The surface this antibody covers combines hydrophobic side chains, a loop with exposed backbone, and several charged residues, mostly positive. It belongs to an XRE family transcriptional regulator from Lactococcus.

Target sequence: MMLKDRLKISRINANLTQKQMATLLNISQPYYAKWESGERNPKGDNIQKLSEILNVSPDYLQGRDDGLEDIIEVLKEKTLSEEDKQEIIALLNTYLTNK

Starting antibody Fv: VH: DVQLQESGPSLVKPSQTLSLTCSVTGDSTTSEQISWIRKFPGNRLEYMGYVLDDGTTGYNPSLKSRISITRDTSKNQYYLDLNSVTTEDTATYYCANMFFDYWGQGTLVTVSA VL: DIVLTQSPATLSVTPGNSVSLSCRASQSVGKFLHWYQQKSHESPRLLIKFTSRLESGIPSRFSGSGSGTDFTLSINSVETEDFGMYFCQQNYEKPPTFGGGTKLEIK

Backbone model:
Amino acid sequence: MMLKDRLKISRINANLTQKQMATLLNISQPYYAKWESGERNPKGDNIQKLSEILNVSPDYLQGRDDGLEDIIEVLKEKTLSEEDKQEIIALLNTYLTNK
Amino acid sequence: DVQLQESGPSLVKPSQTLSLTCSVTGDSTTSEQISWIRKFPGNRLEYMGYVLDDGTTGYNPSLKSRISITRDTSKNQYYLDLNSVTTEDTATYYCANMFFDYWGQGTLVTVSA
Amino acid sequence: DIVLTQSPATLSVTPGNSVSLSCRASQSVGKFLHWYQQKSHESPRLLIKFTSRLESGIPSRFSGSGSGTDFTLSINSVETEDFGMYFCQQNYEKPPTFGGGTKLEIK
Repeated sequence: MMLKDRLKISRINANLTQKQMATLLNISQPYYAKWESGERNPKGDNIQKLSEILNVSPDYLQGRDDGLEDIIEVLKEKTLSEEDKQEIIALLNTYLTNK
Repeated sequence: DVQLQESGPSLVKPSQTLSLTCSVTGDSTTSEQISWIRKFPGNRLEYMGYVLDDGTTGYNPSLKSRISITRDTSKNQYYLDLNSVTTEDTATYYCANMFFDYWGQGTLVTVSA
Repeated sequence: DIVLTQSPATLSVTPGNSVSLSCRASQSVGKFLHWYQQKSHESPRLLIKFTSRLESGIPSRFSGSGSGTDFTLSINSVETEDFGMYFCQQNYEKPPTFGGGTKLEIK
């Protein structure tokens, strides 16, 4: 999912209109609409503020929930025992500690 | 780091136009929007309006017939013009970024005959 | 315009004691109420955003609560550096508006 799509979904889930978002951000509604159309991307500072308004993580909006959605999807495609899950966690911790 | 700084005359006569400049230095995401806010004697704050990086503006309806906010991207400067001032426009004027995270130091403008 | 009424106008406190500052909105602003501190000869400083979210670098003795129309800024164990003006601000409806301020002063 692209930022524009995650932004729109998050706004709808928060039960906010584009006009309300623009007011909360202190910008015009057409300026905000360009973010949801993908014509423009919000800058990093605005990503943080959008995440606070919408109660989602900044990484989720950017598609940088660290690729965890991709990893989770791969893991969900498998039937994992509790022992398998613990072994995977240990491997991840080792990799992240030593990278 | 980002700094905002207001400059302009400290004294303006009634019926004249108050003109101020906000200078932005440093690498800045504040360039997406600059807002003007003023503080009257007695500590009342009033939001005046903004200009966005595409040049669009939004003004407080109480000022909309008198206010103009503009920018010069080549100089990284933003301008406030307030027409037909009266003594009631005496205030400290600030520029600030989008969510008011960063404020200039403020400049006192006195409107007096 | 949404009117924000702050009370009291002045609050005298001995350092070490705790205080609460009130902000009341003329209509609901949801969670979209923010708090600023302004010391003499300084620019306003954002303390709390979205009712209760502490801005980075602000001491944990500051906290915010409330919803809708009634909001409170609390300072636990006031320190000498906390004296100054406090403003609430809403951005729920245009234009953004500020409260009239509360002056926190030494008793």

Numbering is sequential along each chain rather than following an antibody scheme. Each mutant builds on the best design so far, called the baseline. All structures and binding effects here are computed, and it would take experiments to confirm them.

## Heavy-chain 31, 32 and 101

The first mutant has three heavy-chain substitutions: S to G at position 31, E to R at 32, and D to H at 101. It ranks far worse. In the baseline, heavy-chain S31 grazes target K43, heavy-chain E32 rests against that lysine and hydrogen-bonds to target N46, and heavy-chain D101 forms a salt bridge with target K49. The mutant cannot be placed reliably, but removing two acids and adding an arginine near lysines probably spoils the charge match.

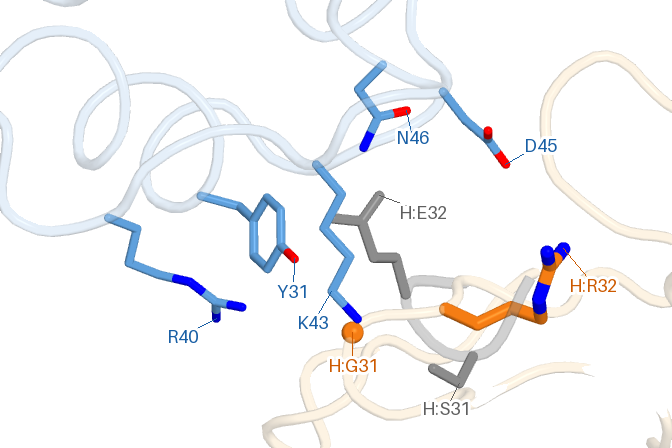
Heavy-chain E to R at 32 and S to G at 31, overlaid on the baseline pose, with old side chains gray, new ones orange, and target residues including K43 and N46 blue. The close-ups each come from a single predicted structure, whose polar contacts are dashed; the discussion ignores those that don't recur across predictions.

## Light-chain 94

Changing K to G at light-chain position 94 lowers predicted affinity. The lysine lies against target T23 and hydrogen-bonds to the backbone of target I27. Glycine has no side chain to do either job, a likely explanation, though the new binding geometry is uncertain.

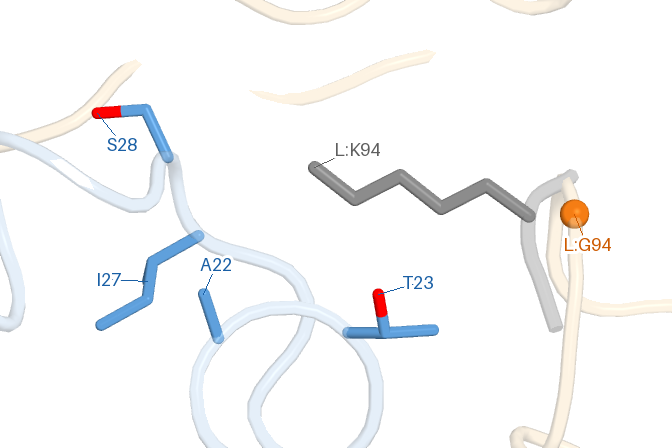
Light-chain K to G at 94, near target T23 and I27.

## Heavy-chain 99

With F to L at heavy-chain position 99, in CDR-H3, predicted affinity is much higher. Leucine keeps the ring's contacts with target L25 and K49, while neighboring heavy-chain M98 gains a backbone hydrogen bond to that lysine. The smaller hydrophobic side chain may let the loop settle more snugly. This becomes the baseline.

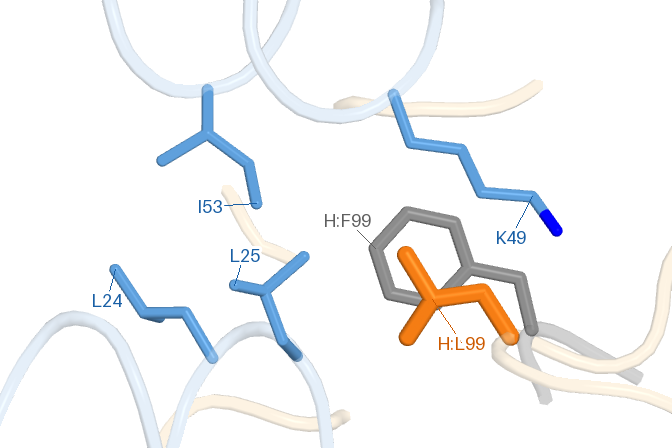
Heavy-chain F to L at 99, beside target L25 and K49.

## Heavy-chain 50

Substituting Y to K at heavy-chain position 50 gives a mutant that ranks far worse. This CDR-H2 tyrosine covers target N26 and I27 and hydrogen-bonds to the backbone of target S28. No trustworthy pose emerges with lysine, which presumably cannot replace the ring's broad face and well-placed hydroxyl.

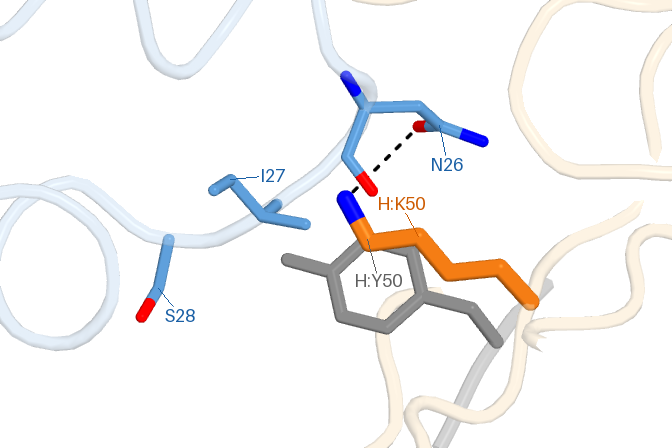
Heavy-chain Y to K at 50, with target N26, I27 and S28.

## Heavy-chain 52

Next comes L to M at heavy-chain position 52, which ranks better. Both side chains touch target I27 and Y31, but their neighbors adjust: heavy-chain E32 now meets and hydrogen-bonds to target Y31, while heavy-chain D53 stops packing against it. Flexible, unbranched methionine may make room for this arrangement, and it is carried forward.

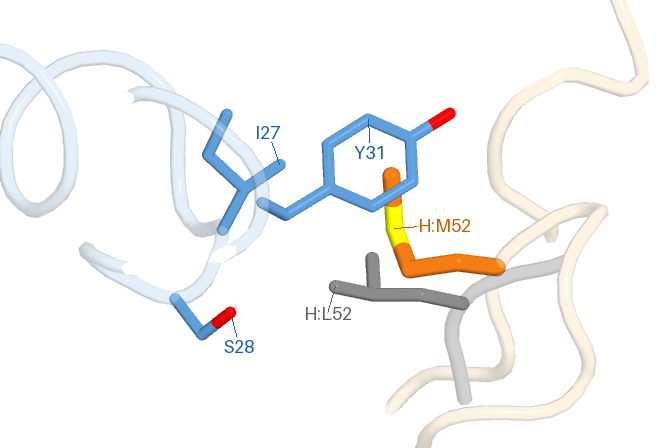
Heavy-chain L to M at 52, against target I27 and Y31.

## Heavy-chain 101

After D to N at heavy-chain position 101, predicted affinity is much lower. The salt bridge to target K49 disappears, and asparagine finds no lasting contact. Packing is also lost elsewhere, including between heavy-chain L99 and target L25. Since aspartate and asparagine are nearly the same size, the charge appears to be what matters.

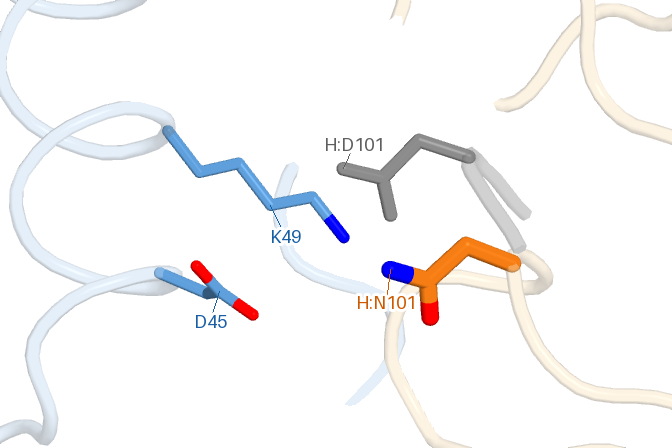
Heavy-chain D to N at 101, near target D45 and K49.

## Light-chain 96

Changing P to V at light-chain position 96 leaves the ranking about level. Proline sits against target N26, whereas valine only brushes it, suggesting that this contact contributes little. The baseline keeps proline.

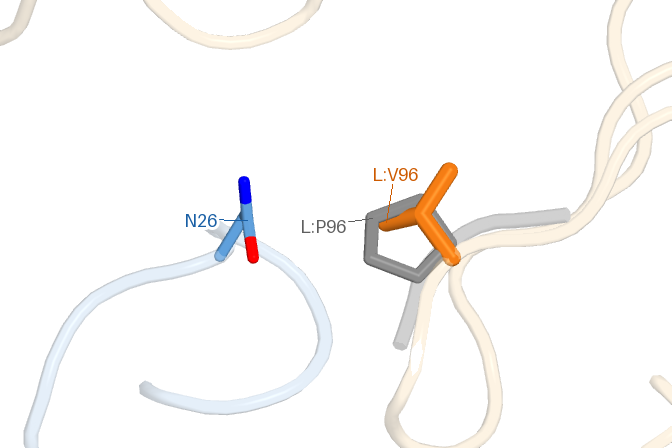
Light-chain P to V at 96, beside target N26.

## Light-chain 31

With K to I at light-chain position 31, predicted affinity is essentially unchanged. Lysine merely skims target E52, I53 and N55, and isoleucine makes no consistent contact, so there is probably little to lose here. Lysine stays.

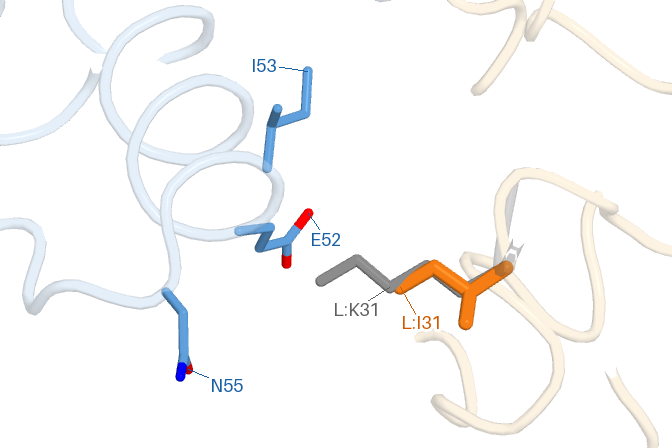
Light-chain K to I at 31, near target E52, I53 and N55.

## Heavy-chain 29, light-chain 30 and 50

This mutant combines T to S at heavy-chain position 29 with G to N at light-chain 30 and F to Y at light-chain 50. It ranks better, and all three join the baseline.

The serine keeps threonine's contact with target K43, adds target G44, and hydrogen-bonds through its backbone to target N46. Light-chain position 30 has no steady contact before or after, and the tyrosine covers target E52 and I53 as phenylalanine does. Light-chain K49 loses its packing against target E52. The serine's gains are suggestive, but no substitution can be credited alone.

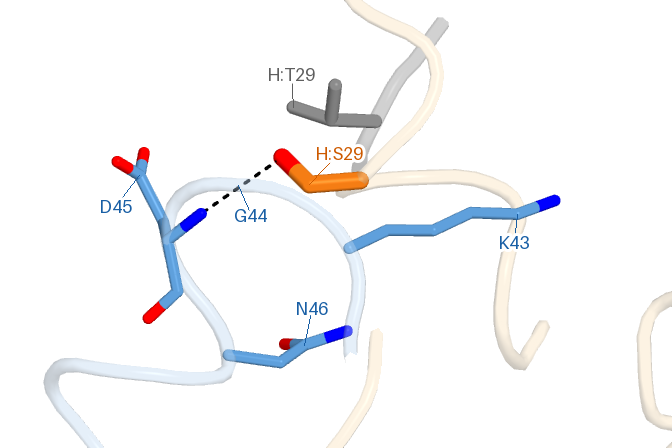
Heavy-chain T to S at 29, with target K43, G44 and N46.

## Heavy-chain 99, tyrosine

Going from L to Y at heavy-chain position 99 lowers predicted affinity. Tyrosine retains target L25 and K49, reaches target D45, and hydrogen-bonds to target N46. However, heavy-chain E32 and D53 lose their hold on target K43, and light-chain K49 ends up near the like-charged target K49. The larger ring seems to gain contacts at its neighbors' expense.

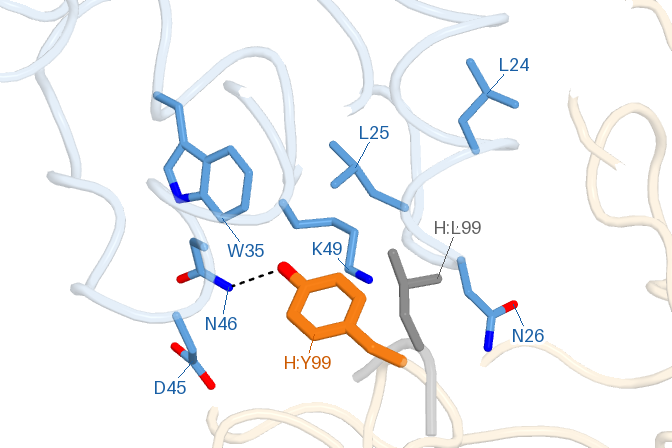
Heavy-chain L to Y at 99, among target L25, D45, N46 and K49.

## Heavy-chain 54, 98 and 99

Three heavy-chain substitutions arrive together: D to W at position 54, M to H at 98, and L to D at 99. The mutant ranks far worse. In the baseline, the aspartate pairs with target K34, the methionine touches target I27 and N46, and the leucine meets target L25 and K49. The new pose is unreliable, but losing a salt bridge and putting polar groups against hydrophobic surface could both hurt.

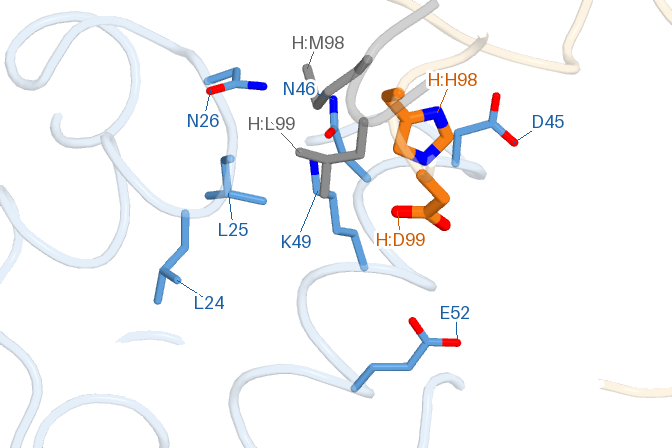
Heavy-chain M to H at 98 and L to D at 99, near target L25, N46 and K49.

## Heavy-chain 54 and 99, light-chain 94

Combining D to Y at heavy-chain position 54, L to Y at heavy-chain 99, and K to Y at light-chain 94 makes predicted affinity much lower. Heavy-chain Y54 gives up target Y31 and the K34 salt bridge for a glancing contact with target R40. Light-chain Y94 loses the hydrogen bond to the target I27 backbone. Heavy-chain Y99 hydrogen-bonds to target N46, but heavy-chain E32 no longer does. Any of these changes may contribute.

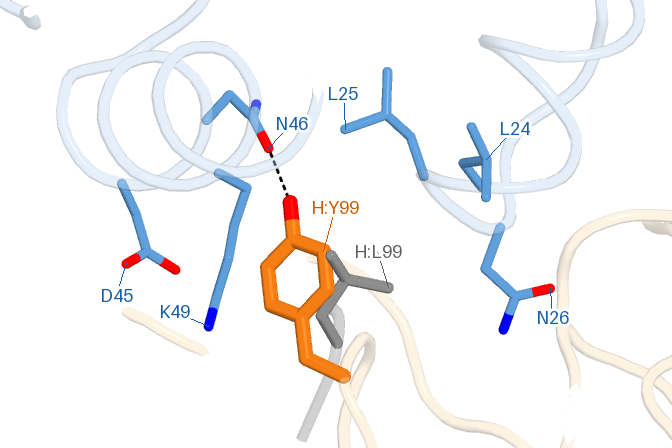
Heavy-chain L to Y at 99 in the triple mutant, with target L25, N46 and K49.

## Heavy-chain 52, phenylalanine

The mutant with M to F at heavy-chain position 52 ranks far worse. Phenylalanine still touches target I27 and Y31, but heavy-chain E32 loses its packing on target Y31 and its bond to the target K43 backbone. Heavy-chain D53 also loses its salt bridge to that lysine. A rigid ring probably crowds this polar network.

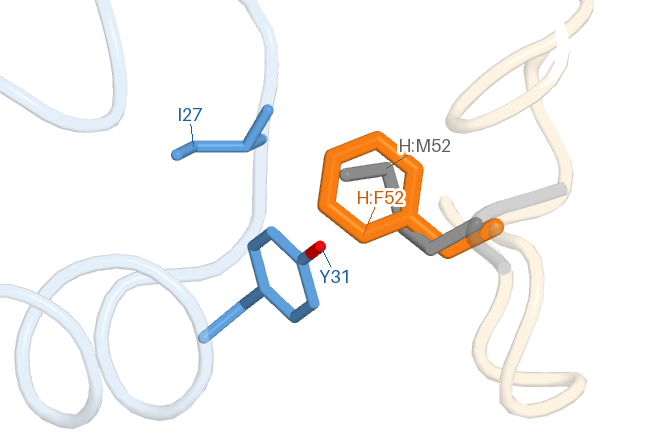
Heavy-chain M to F at 52, against target I27 and Y31.

## Heavy-chain 99, phenylalanine

Reverting L to F at heavy-chain position 99 lowers predicted affinity. The ring keeps target L25 and K49 and adds target N46. Heavy-chain M98 trades target N46 for L25 and loses its backbone hydrogen bond to target K49, supporting the idea that leucine seats this loop better.

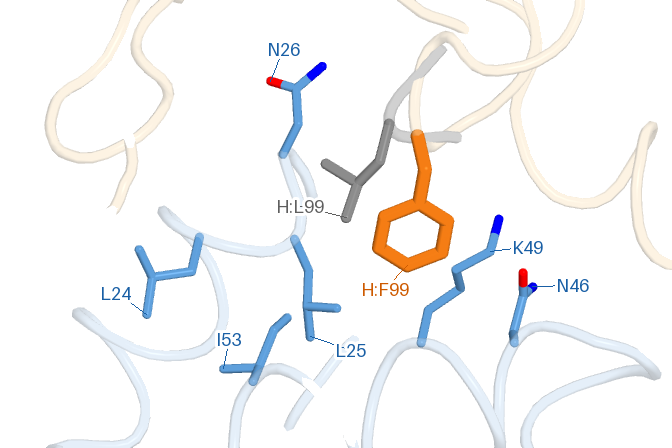
Heavy-chain L to F at 99, beside target L25, N46 and K49.

## Heavy-chain 53

With D to W at heavy-chain position 53, the design ranks worse. Aspartate hydrogen-bonds to target Y31 and forms salt bridges with target R40 and K43. Tryptophan simply leans against the two basic residues, which apparently does not make up for the lost polar interactions.

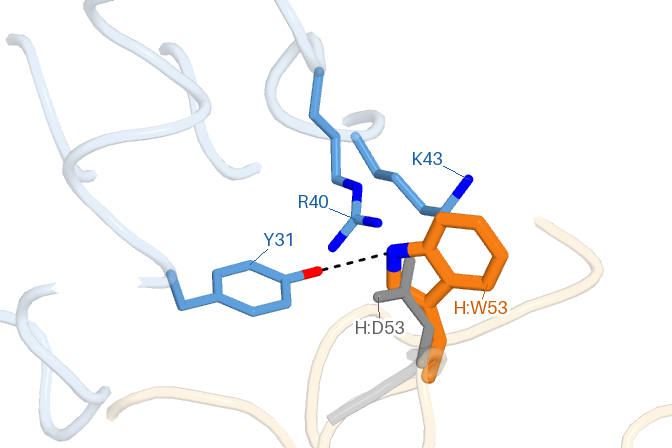
Heavy-chain D to W at 53, with target Y31, R40 and K43.

## What this target favors

The best design carries heavy-chain S29, M52 and L99 with light-chain N30 and Y50. It ranks far better than the start, and its interface is modelled with confidence.

Final sequence: VH: DVQLQESGPSLVKPSQTLSLTCSVTGDSSTSEQISWIRKFPGNRLEYMGYVMDDGTTGYNPSLKSRISITRDTSKNQYYLDLNSVTTEDTATYYCANMLFDYWGQGTLVTVSA VL: DIVLTQSPATLSVTPGNSVSLSCRASQSVNKFLHWYQQKSHESPRLLIKYTSRLESGIPSRFSGSGSGTDFTLSINSVETEDFGMYFCQQNYEKPPTFGGGTKLEIK

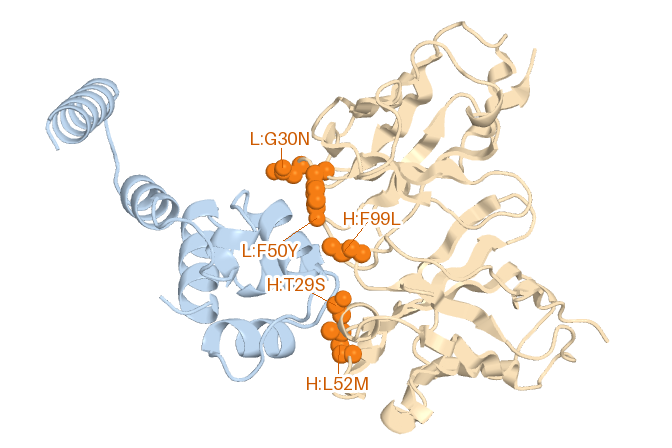
The final complex, with the target pale blue, the antibody pale orange, and substituted side chains as orange spheres.

The predictions favor medium-sized, nonaromatic hydrophobic side chains at two sites: heavy-chain L99 against target L25, and heavy-chain M52 against target I27 and Y31. Around them, acids suit the target's positive charges. The evidence is clearest for heavy-chain D101 facing target K49 and heavy-chain D53 facing target R40 and K43; heavy-chain E32 and D54 look useful too, but change only in combinations. Along the target's exposed loop, heavy-chain Y50 and light-chain K94 supply packing and hydrogen bonds to its backbone.

The changes to avoid, by these predictions, are neutralizing those acids, removing the loop's hydrogen-bond partners, and placing aromatic rings at heavy-chain 52 or 99, where a side chain can keep its own contacts while its neighbors lose theirs.